# Shaping a nanobody against elongation factor 1-beta

A phenylalanine stands out among the strands of this site on elongation factor 1-beta from Nitrososphaerota, its ring accompanied by leucines and bordered by charged side chains. The binder is a nanobody (VHH) of 125 residues. All structures and outcomes here are computed, and none is measured.

Target sequence: MAKVLMLIRVMPSDETVDLDGLVDKISKGLPEGIELRESKREPIAFGAESLLMAFTMPDEEGHAYALEEYLRSFPEIQEFVTEFVTRI

Starting nanobody: EVQLVESGGGLVEAGGSLRLSCVASGLVSRIALLAWFRQVPGQEREFVSHILRLIPYTYYADSVKGRFTISRDNAKNAMYLQMNELKPDDTAVYYCAATTRREIDSVGDLDSYFWGQGTQVTVSS

The two are predicted to dock like this:
Amino acid sequence: MAKVLMLIRVMPSDETVDLDGLVDKISKGLPEGIELRESKREPIAFGAESLLMAFTMPDEEGHAYALEEYLRSFPEIQEFVTEFVTRI
Amino acid sequence: EVQLVESGGGLVEAGGSLRLSCVASGLVSRIALLAWFRQVPGQEREFVSHILRLIPYTYYADSVKGRFTISRDNAKNAMYLQMNELKPDDTAVYYCAATTRREIDSVGDLDSYFWGQGTQVTVSS
Repeated sequence: MAKVLMLIRVMPSDETVDLDGLVDKISKGLPEGIELRESKREPIAFGAESLLMAFTMPDEEGHAYALEEYLRSFPEIQEFVTEFVTRI
Repeated sequence: EVQLVESGGGLVEAGGSLRLSCVASGLVSRIALLAWFRQVPGQEREFVSHILRLIPYTYYADSVKGRFTISRDNAKNAMYLQMNELKPDDTAVYYCAATTRREIDSVGDLDSYFWGQGTQVTVSS
């Protein structure tokens, strides 16, 4: 079955957000068919960090939208940006 | 804008190992994904493996899973392919590839890549 990988950068709402805890929360509630494959903290500026997350999902309509709506549900997330998408 | 130089190819007996290296230069901060492809004369380039630059997510063609390992060293702008348990069918020119695009089909979209010159791998039976 064809799959898609999405690399998403997540900006936390403020510097007090527990990024390891956020990864755990995101991973446990993922919509069906979507898997978190890797995550990494990345420094951005002035001591702030962002979270890079690699997700995989079936190459079918609706999965990317479901993931994005899921991420919008987290108050700990100020903003997220899709950095890279590829079929695999 | 991105230049790629492979090394490490050679002649090896079946069952042996080789490690390929690729060093990137130019606008390396724009690279989203690094890949290895291979080509047998008369055939199109075939996907082998890729790794994301920003996060160490890896993906492999079925024919090489469990035998090949891709890795990278971002401090050196380098990518590696450790090839173990080599078979005569692995004989090919191996190419380092990189893309700066934000959305691709990493296996099938050959036009999206910057390419190295290639390094020959020959596996004798």

Numbering runs sequentially along each chain, without an antibody scheme. Initially, the binder's CDR1 touches that phenylalanine, target F84, while CDR2 lies across the strands and CDR3 hydrogen-bonds along target V85 to R87. Each design is compared with the running best, beginning with this one.

## What comes of Y to E at position 57, R to S at 102, E to K at 103 and S to R at 106?

Computed binding goes down sharply. In CDR2, Y57 originally covers target L5, R37, A54 and T56, while the three CDR3 residues contact target T82 and V85 to R87. The model cannot place the variant reliably. Losing the ring and rearranging charges could both contribute.

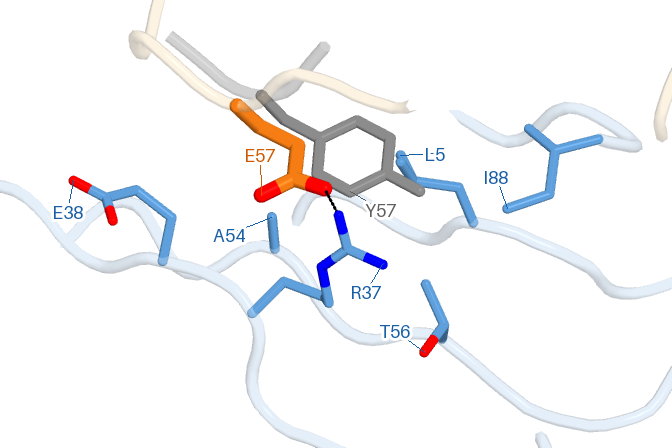
Y to E at position 57 near target L5, R37 and T56, with the old side chain gray, the new one orange and target residues blue. The close-ups each come from a single predicted structure, whose polar contacts are dashed; a bond that most other predictions lack is treated as absent in the text.

## How does L to W at position 54 fare?

This design is far less likely to bind, by the model. The CDR2 leucine rests against target L7 and hydrogen-bonds through its backbone to target K40. With tryptophan, no dependable complex emerges, suggesting that greasiness alone is insufficient and shape matters.

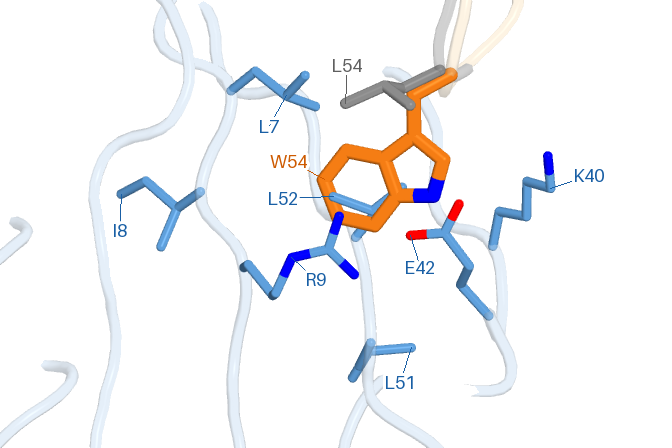
L to W at position 54, with target L7, R9 and K40.

## What about I to L at position 55 with D to R at 105?

The pair is strongly disfavored by the calculation. I55 in CDR2 nestles among target L7, E38, S39, K40 and L52, and D105 in CDR3 lies against target R87. The variant's placement is uncertain. Altered branching may spoil the fit, or the two arginines may repel.

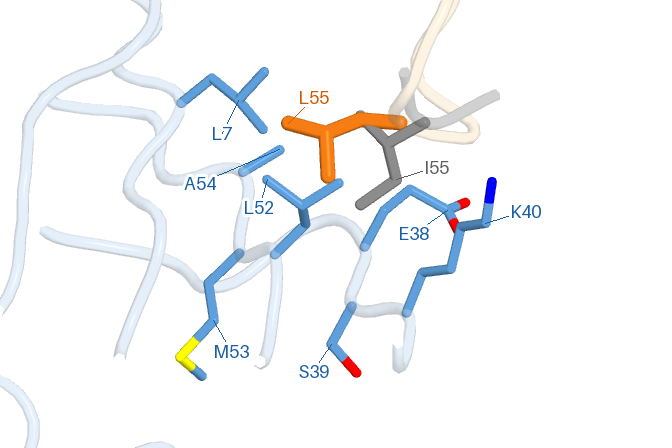
I to L at position 55, with target L7, E38 and K40.

## What follows from L to D at position 54 and I to S at 55?

Together they are predicted to diminish binding greatly. Both original CDR2 side chains touch target L7, and their polar replacements leave no trustworthy arrangement. Small, water-loving groups probably make poor cover for this hydrophobic patch.

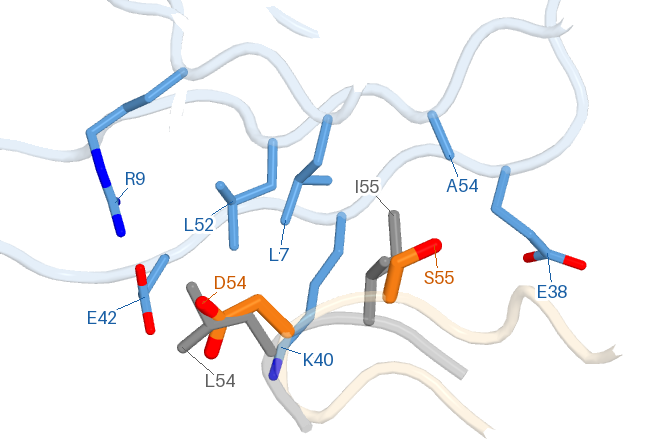
L to D at position 54 and I to S at 55, with target L7 and K40.

## What does L to H at position 33 do?

It underperforms badly in silico. L33 in CDR1 leans on target F84, and with histidine the model finds no convincing complex. The phenyl ring seems to prefer a nonpolar aliphatic neighbor to a polar ring here.

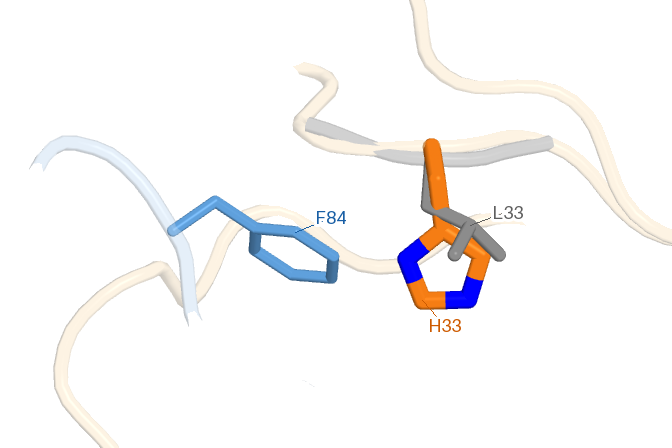
L to H at position 33, beside target F84.

## How does I to L at position 104 compare?

It outperforms the start in silico and becomes the running best. This CDR3 residue keeps its contact with target F84 and its backbone bond to V85, and now nestles against T86. Its backbone bonds to target T86 and R87 pass to binder V107, while binder S106 lets go of T86. Moving the side-chain branch outward apparently lets the loop settle differently.

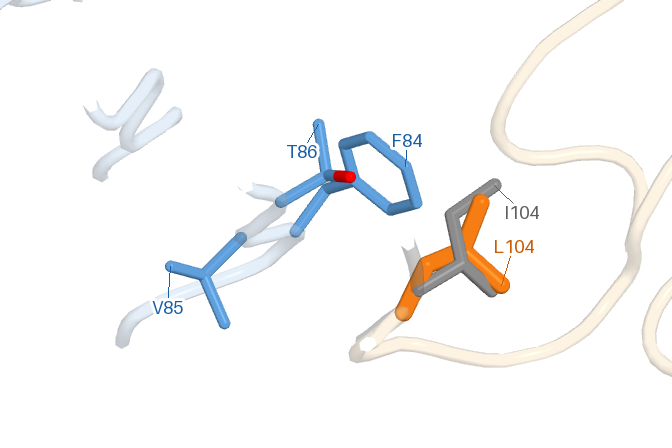
I to L at position 104, with target F84, V85 and T86.

## What happens with L to R at position 54 and S to D at 106?

Computed binding falls steeply. Binder L54 touches target L7 and S106 touches target R87, but neither replacement holds a lasting contact. The nanobody shifts: its L52 and I55 leave target L7, and its Y57 moves in. A charge in the hydrophobic patch may be responsible, though the replacements are not separated here.

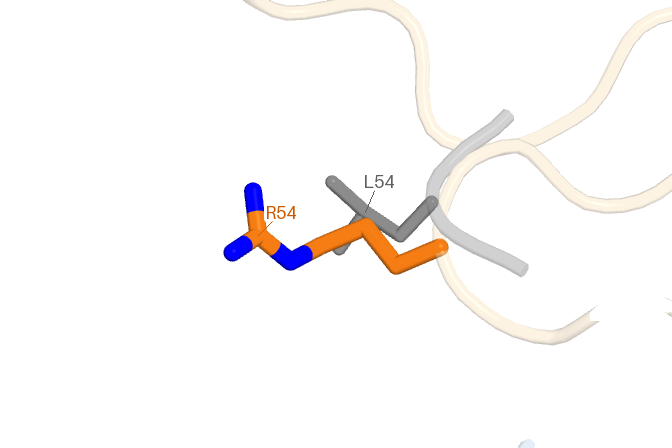
L to R at position 54, with no target residue near enough to draw.

## What of I to V at position 55, Y to L at 57, L to V at 104 and D to S at 105?

The calculation heavily disfavors this set, and the binding geometry is unresolved. The original CDR2 pair covers target residues including L5, L7 and R37, while L104 meets target F84 and D105 grazes T86 and R87. Every replacement is smaller, so gaps may open in both loops.

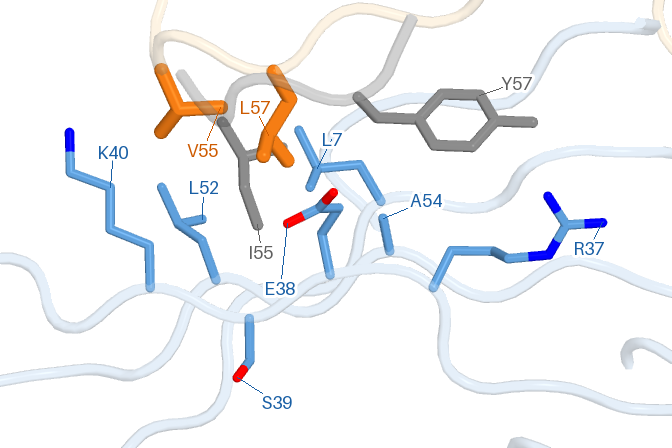
I to V at position 55 and Y to L at 57, with target L7, R37 and K40.

## Where do L to A at position 33, L to S at 54, R to P at 102 and S to D at 106 lead?

The result is much less likely to bind, by the model, and has no reliable placement. The two leucines normally cover target F84 and L7, and S106 lies against target R87. R102 pairs with the backbone of target V85, and proline, lacking an amide hydrogen, could disrupt such pairing. No single cause can be assigned.

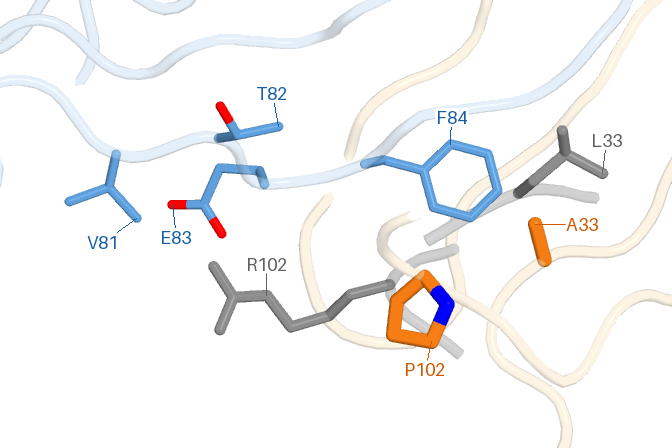
L to A at position 33 and R to P at 102, with target T82, E83 and F84.

## How about S to F at position 29, S to D at 106, D to E at 111 and S to G at 112?

These are predicted to boost binding, and all four join the running best. Position 29 in CDR1 and positions 111 and 112 in CDR3 make no lasting target contact before or after. D106 lies against target R87 as serine did, now offering an opposite charge. Binder T99 gains contact with target F84, and L104 gains a backbone bond to T86. The credit belongs to the group.

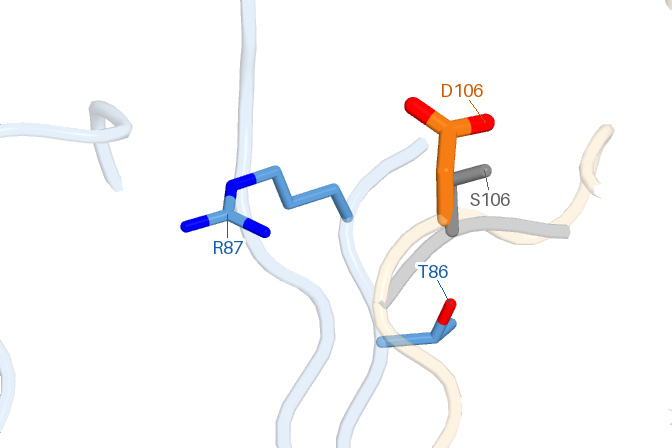
S to D at position 106, with target T86 and R87.

## What does L to R at position 54 do on its own?

Computed binding drops a long way. The leucine's contacts with target L7 and K40 give way to an uncertain arrangement. This supports the inference that arginine suits the hydrophobic patch poorly.

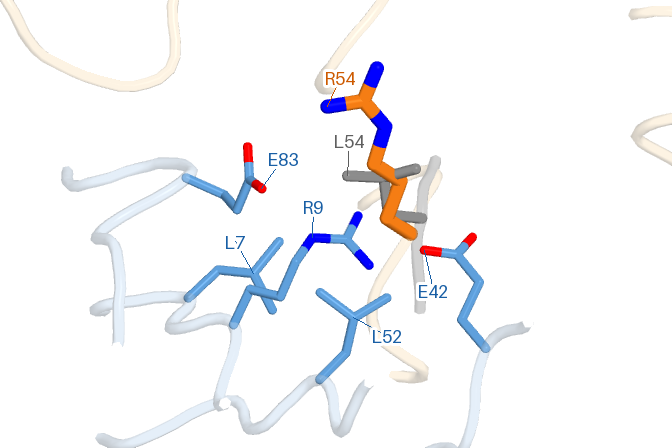
L to R at position 54, with target L7, R9 and E42.

## What results from L to E at position 54, P to G at 56, L to I at 104 and D to S at 106?

This design underperforms by a wide margin in silico. In CDR2, E54 loses the contacts with target L7 and K40, and G56 loses proline's light touch on E38. I104 keeps only its backbone bond to target V85, and S106 just brushes R87. Binder L52 and T99 also leave target L7 and F84, respectively, so both hydrophobic contacts appear to loosen.

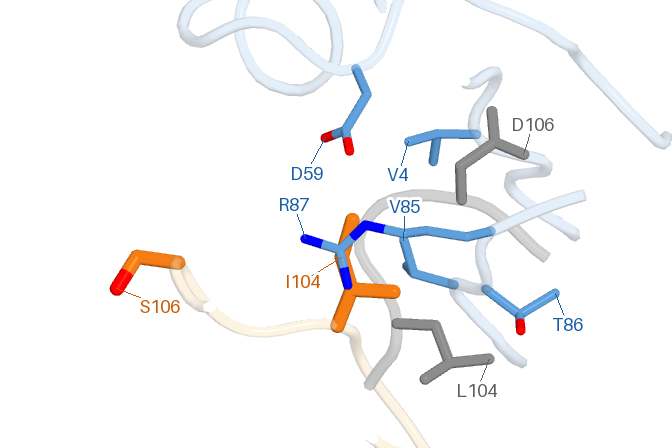
L to I at position 104 and D to S at 106, with target V85, T86 and R87.

## How does I to A at position 55 turn out?

The replacement is predicted to diminish binding severely, leaving no credible complex. Isoleucine spans target L7, L52 and the stretch from E38 to K40. Alanine's methyl group is presumably too small to fill that space.

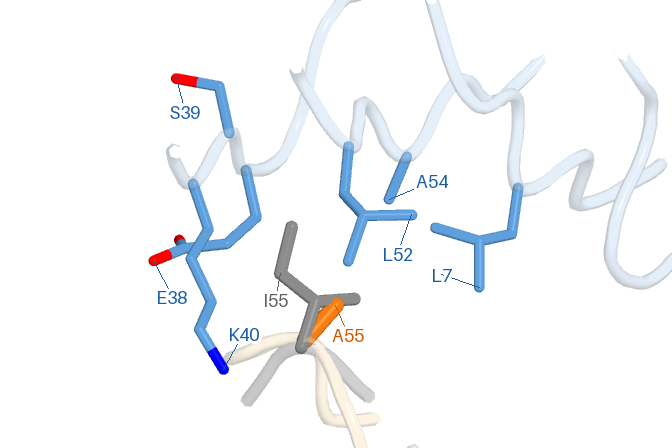
I to A at position 55, with target L7, K40 and L52.

## What about L to I at position 104, D to S at 106, E to D at 111 and G to S at 112?

Restoring these starting CDR3 residues is strongly disfavored by the calculation. I104 loses the side-chain contact with target F84, and binder L52 leaves target L7. I104 and S106 regain hydrogen bonds along target T86 and R87, while binder D105 and V107 lose some. Positions 111 and 112 remain out of contact. The restored bonds seem not to compensate, and binder F29 alone does not preserve the earlier gain.

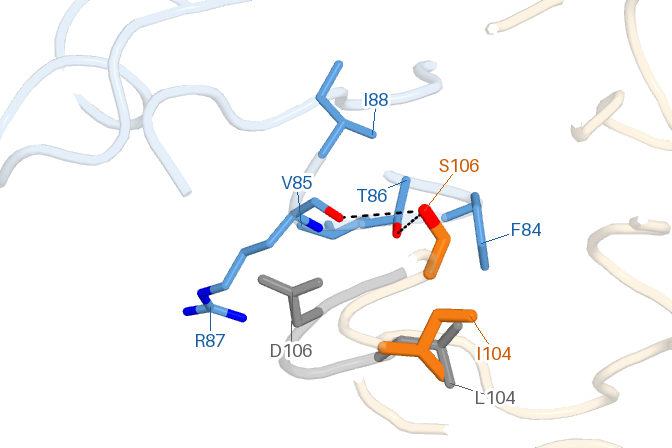
L to I at position 104 and D to S at 106, with target F84, T86 and R87.

## What comes of Y to A at position 59 and G to S at 108?

Computed binding goes up, and both replacements enter the running best. Alanine gives up the CDR2 tyrosine's contact with target I88, while position 108 in CDR3 has no lasting contact either way. The contacts do not explain the gain, but the tyrosine appears dispensable here.

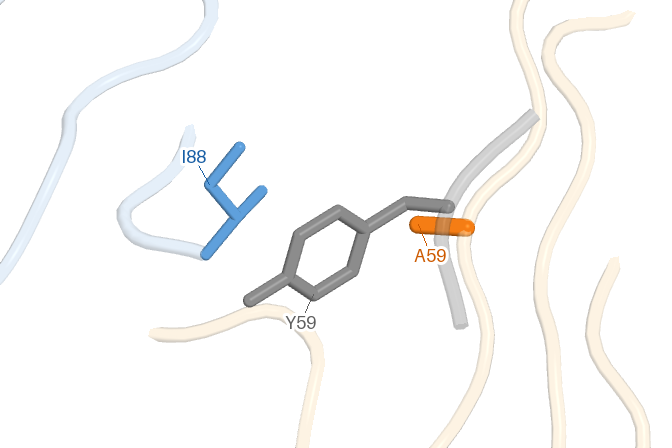
Y to A at position 59, beside target I88.

## How do Y to W at position 57 and T to V at 99 fare?

The design is far less likely to bind, by the model, which cannot settle on its position. Y57 in CDR2 lies on target L5 and R37, and T99 in CDR3 meets F84. The larger ring may crowd its neighbors, or threonine's hydroxyl may be missed.

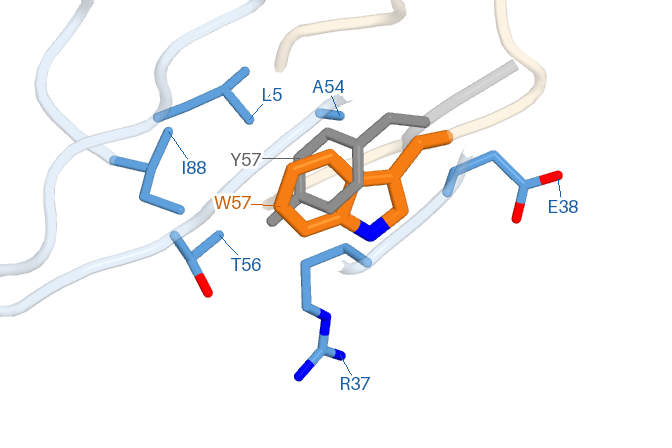
Y to W at position 57, with target L5, R37 and T56.

## What follows from L to F at position 52, L to V at 54, T to Y at 99 and D to Q at 106?

The set greatly underperforms in silico, with no dependable geometry. Binder L52 bridges target L5, L7 and F84, and L54 touches target L7 and L52. T99 and D106 meet target F84 and R87, respectively. Two added rings might crowd F84, though the shorter valine or lost charge could also matter.

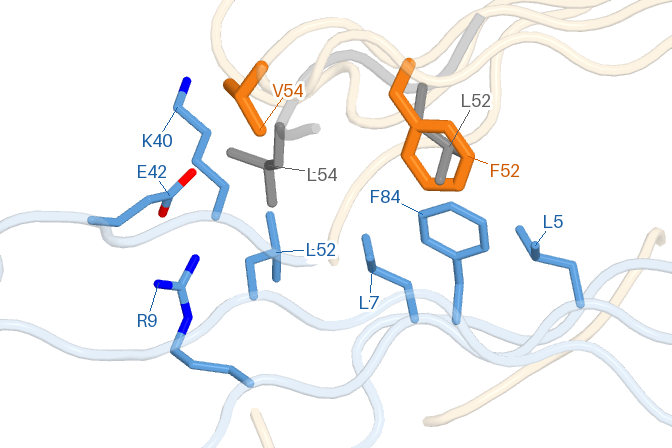
L to F at position 52 and L to V at 54, with target L5, L7 and F84.

## What does L to R at position 54 do alongside A59 and S108?

It is disfavored by the calculation, and the running best stands. Arginine keeps the contact with target L52 and the backbone bond to K40, and forms salt bridges with target E42 and E83. However, it approaches the like-charged target R9, and both it and binder L52 lose target L7. The salt bridges apparently cannot offset those costs.

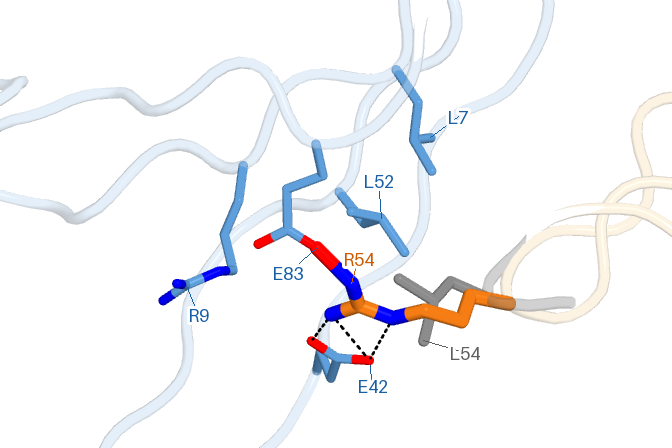
L to R at position 54, with target L7, R9, E42 and E83.

## What this target wants

The overall best design carries binder F29, A59, L104, D106, S108, E111 and G112. It is far more likely to bind than the start, by the model, and its interface is predicted with confidence.

Final nanobody: EVQLVESGGGLVEAGGSLRLSCVASGLVFRIALLAWFRQVPGQEREFVSHILRLIPYTAYADSVKGRFTISRDNAKNAMYLQMNELKPDDTAVYYCAATTRRELDDVSDLEGYFWGQGTQVTVSS

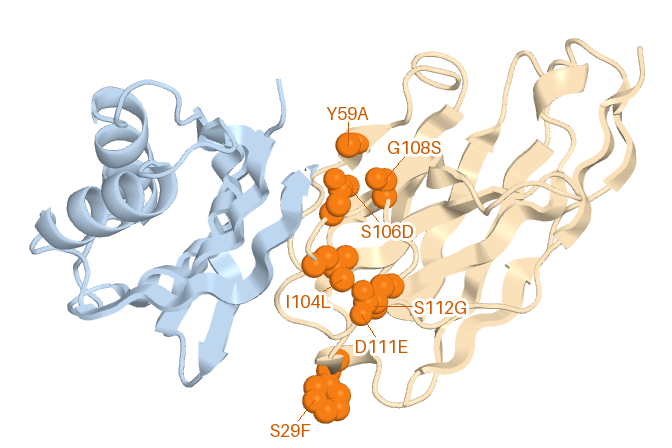
The final complex, with the target pale blue, the binder pale orange and side chains that differ from the start as orange spheres.

The predictions favor well-fitted nonpolar cover for target F84, L5 and L7. Binder A32, L33, L52, T99 and L104 surround F84, with leucine preferred over isoleucine at 104. In CDR2, they favor leucine at 54 against target L7 and isoleucine at 55 beside E38 to K40. Y57 stays against target L5 and R37, although it is never replaced alone.

The favored CDR3 pairs its backbone with target V85 to R87. Binder R102 forms a salt bridge with target E83, D105 forms one with R87, and D106 sits alongside, although these charges are not tested individually.

The predictions argue against histidine at binder position 33, tryptophan or arginine at 54, and alanine at 55. More broadly, they discourage trading the hydrophobic fit for extra salt bridges or hydrogen bonds.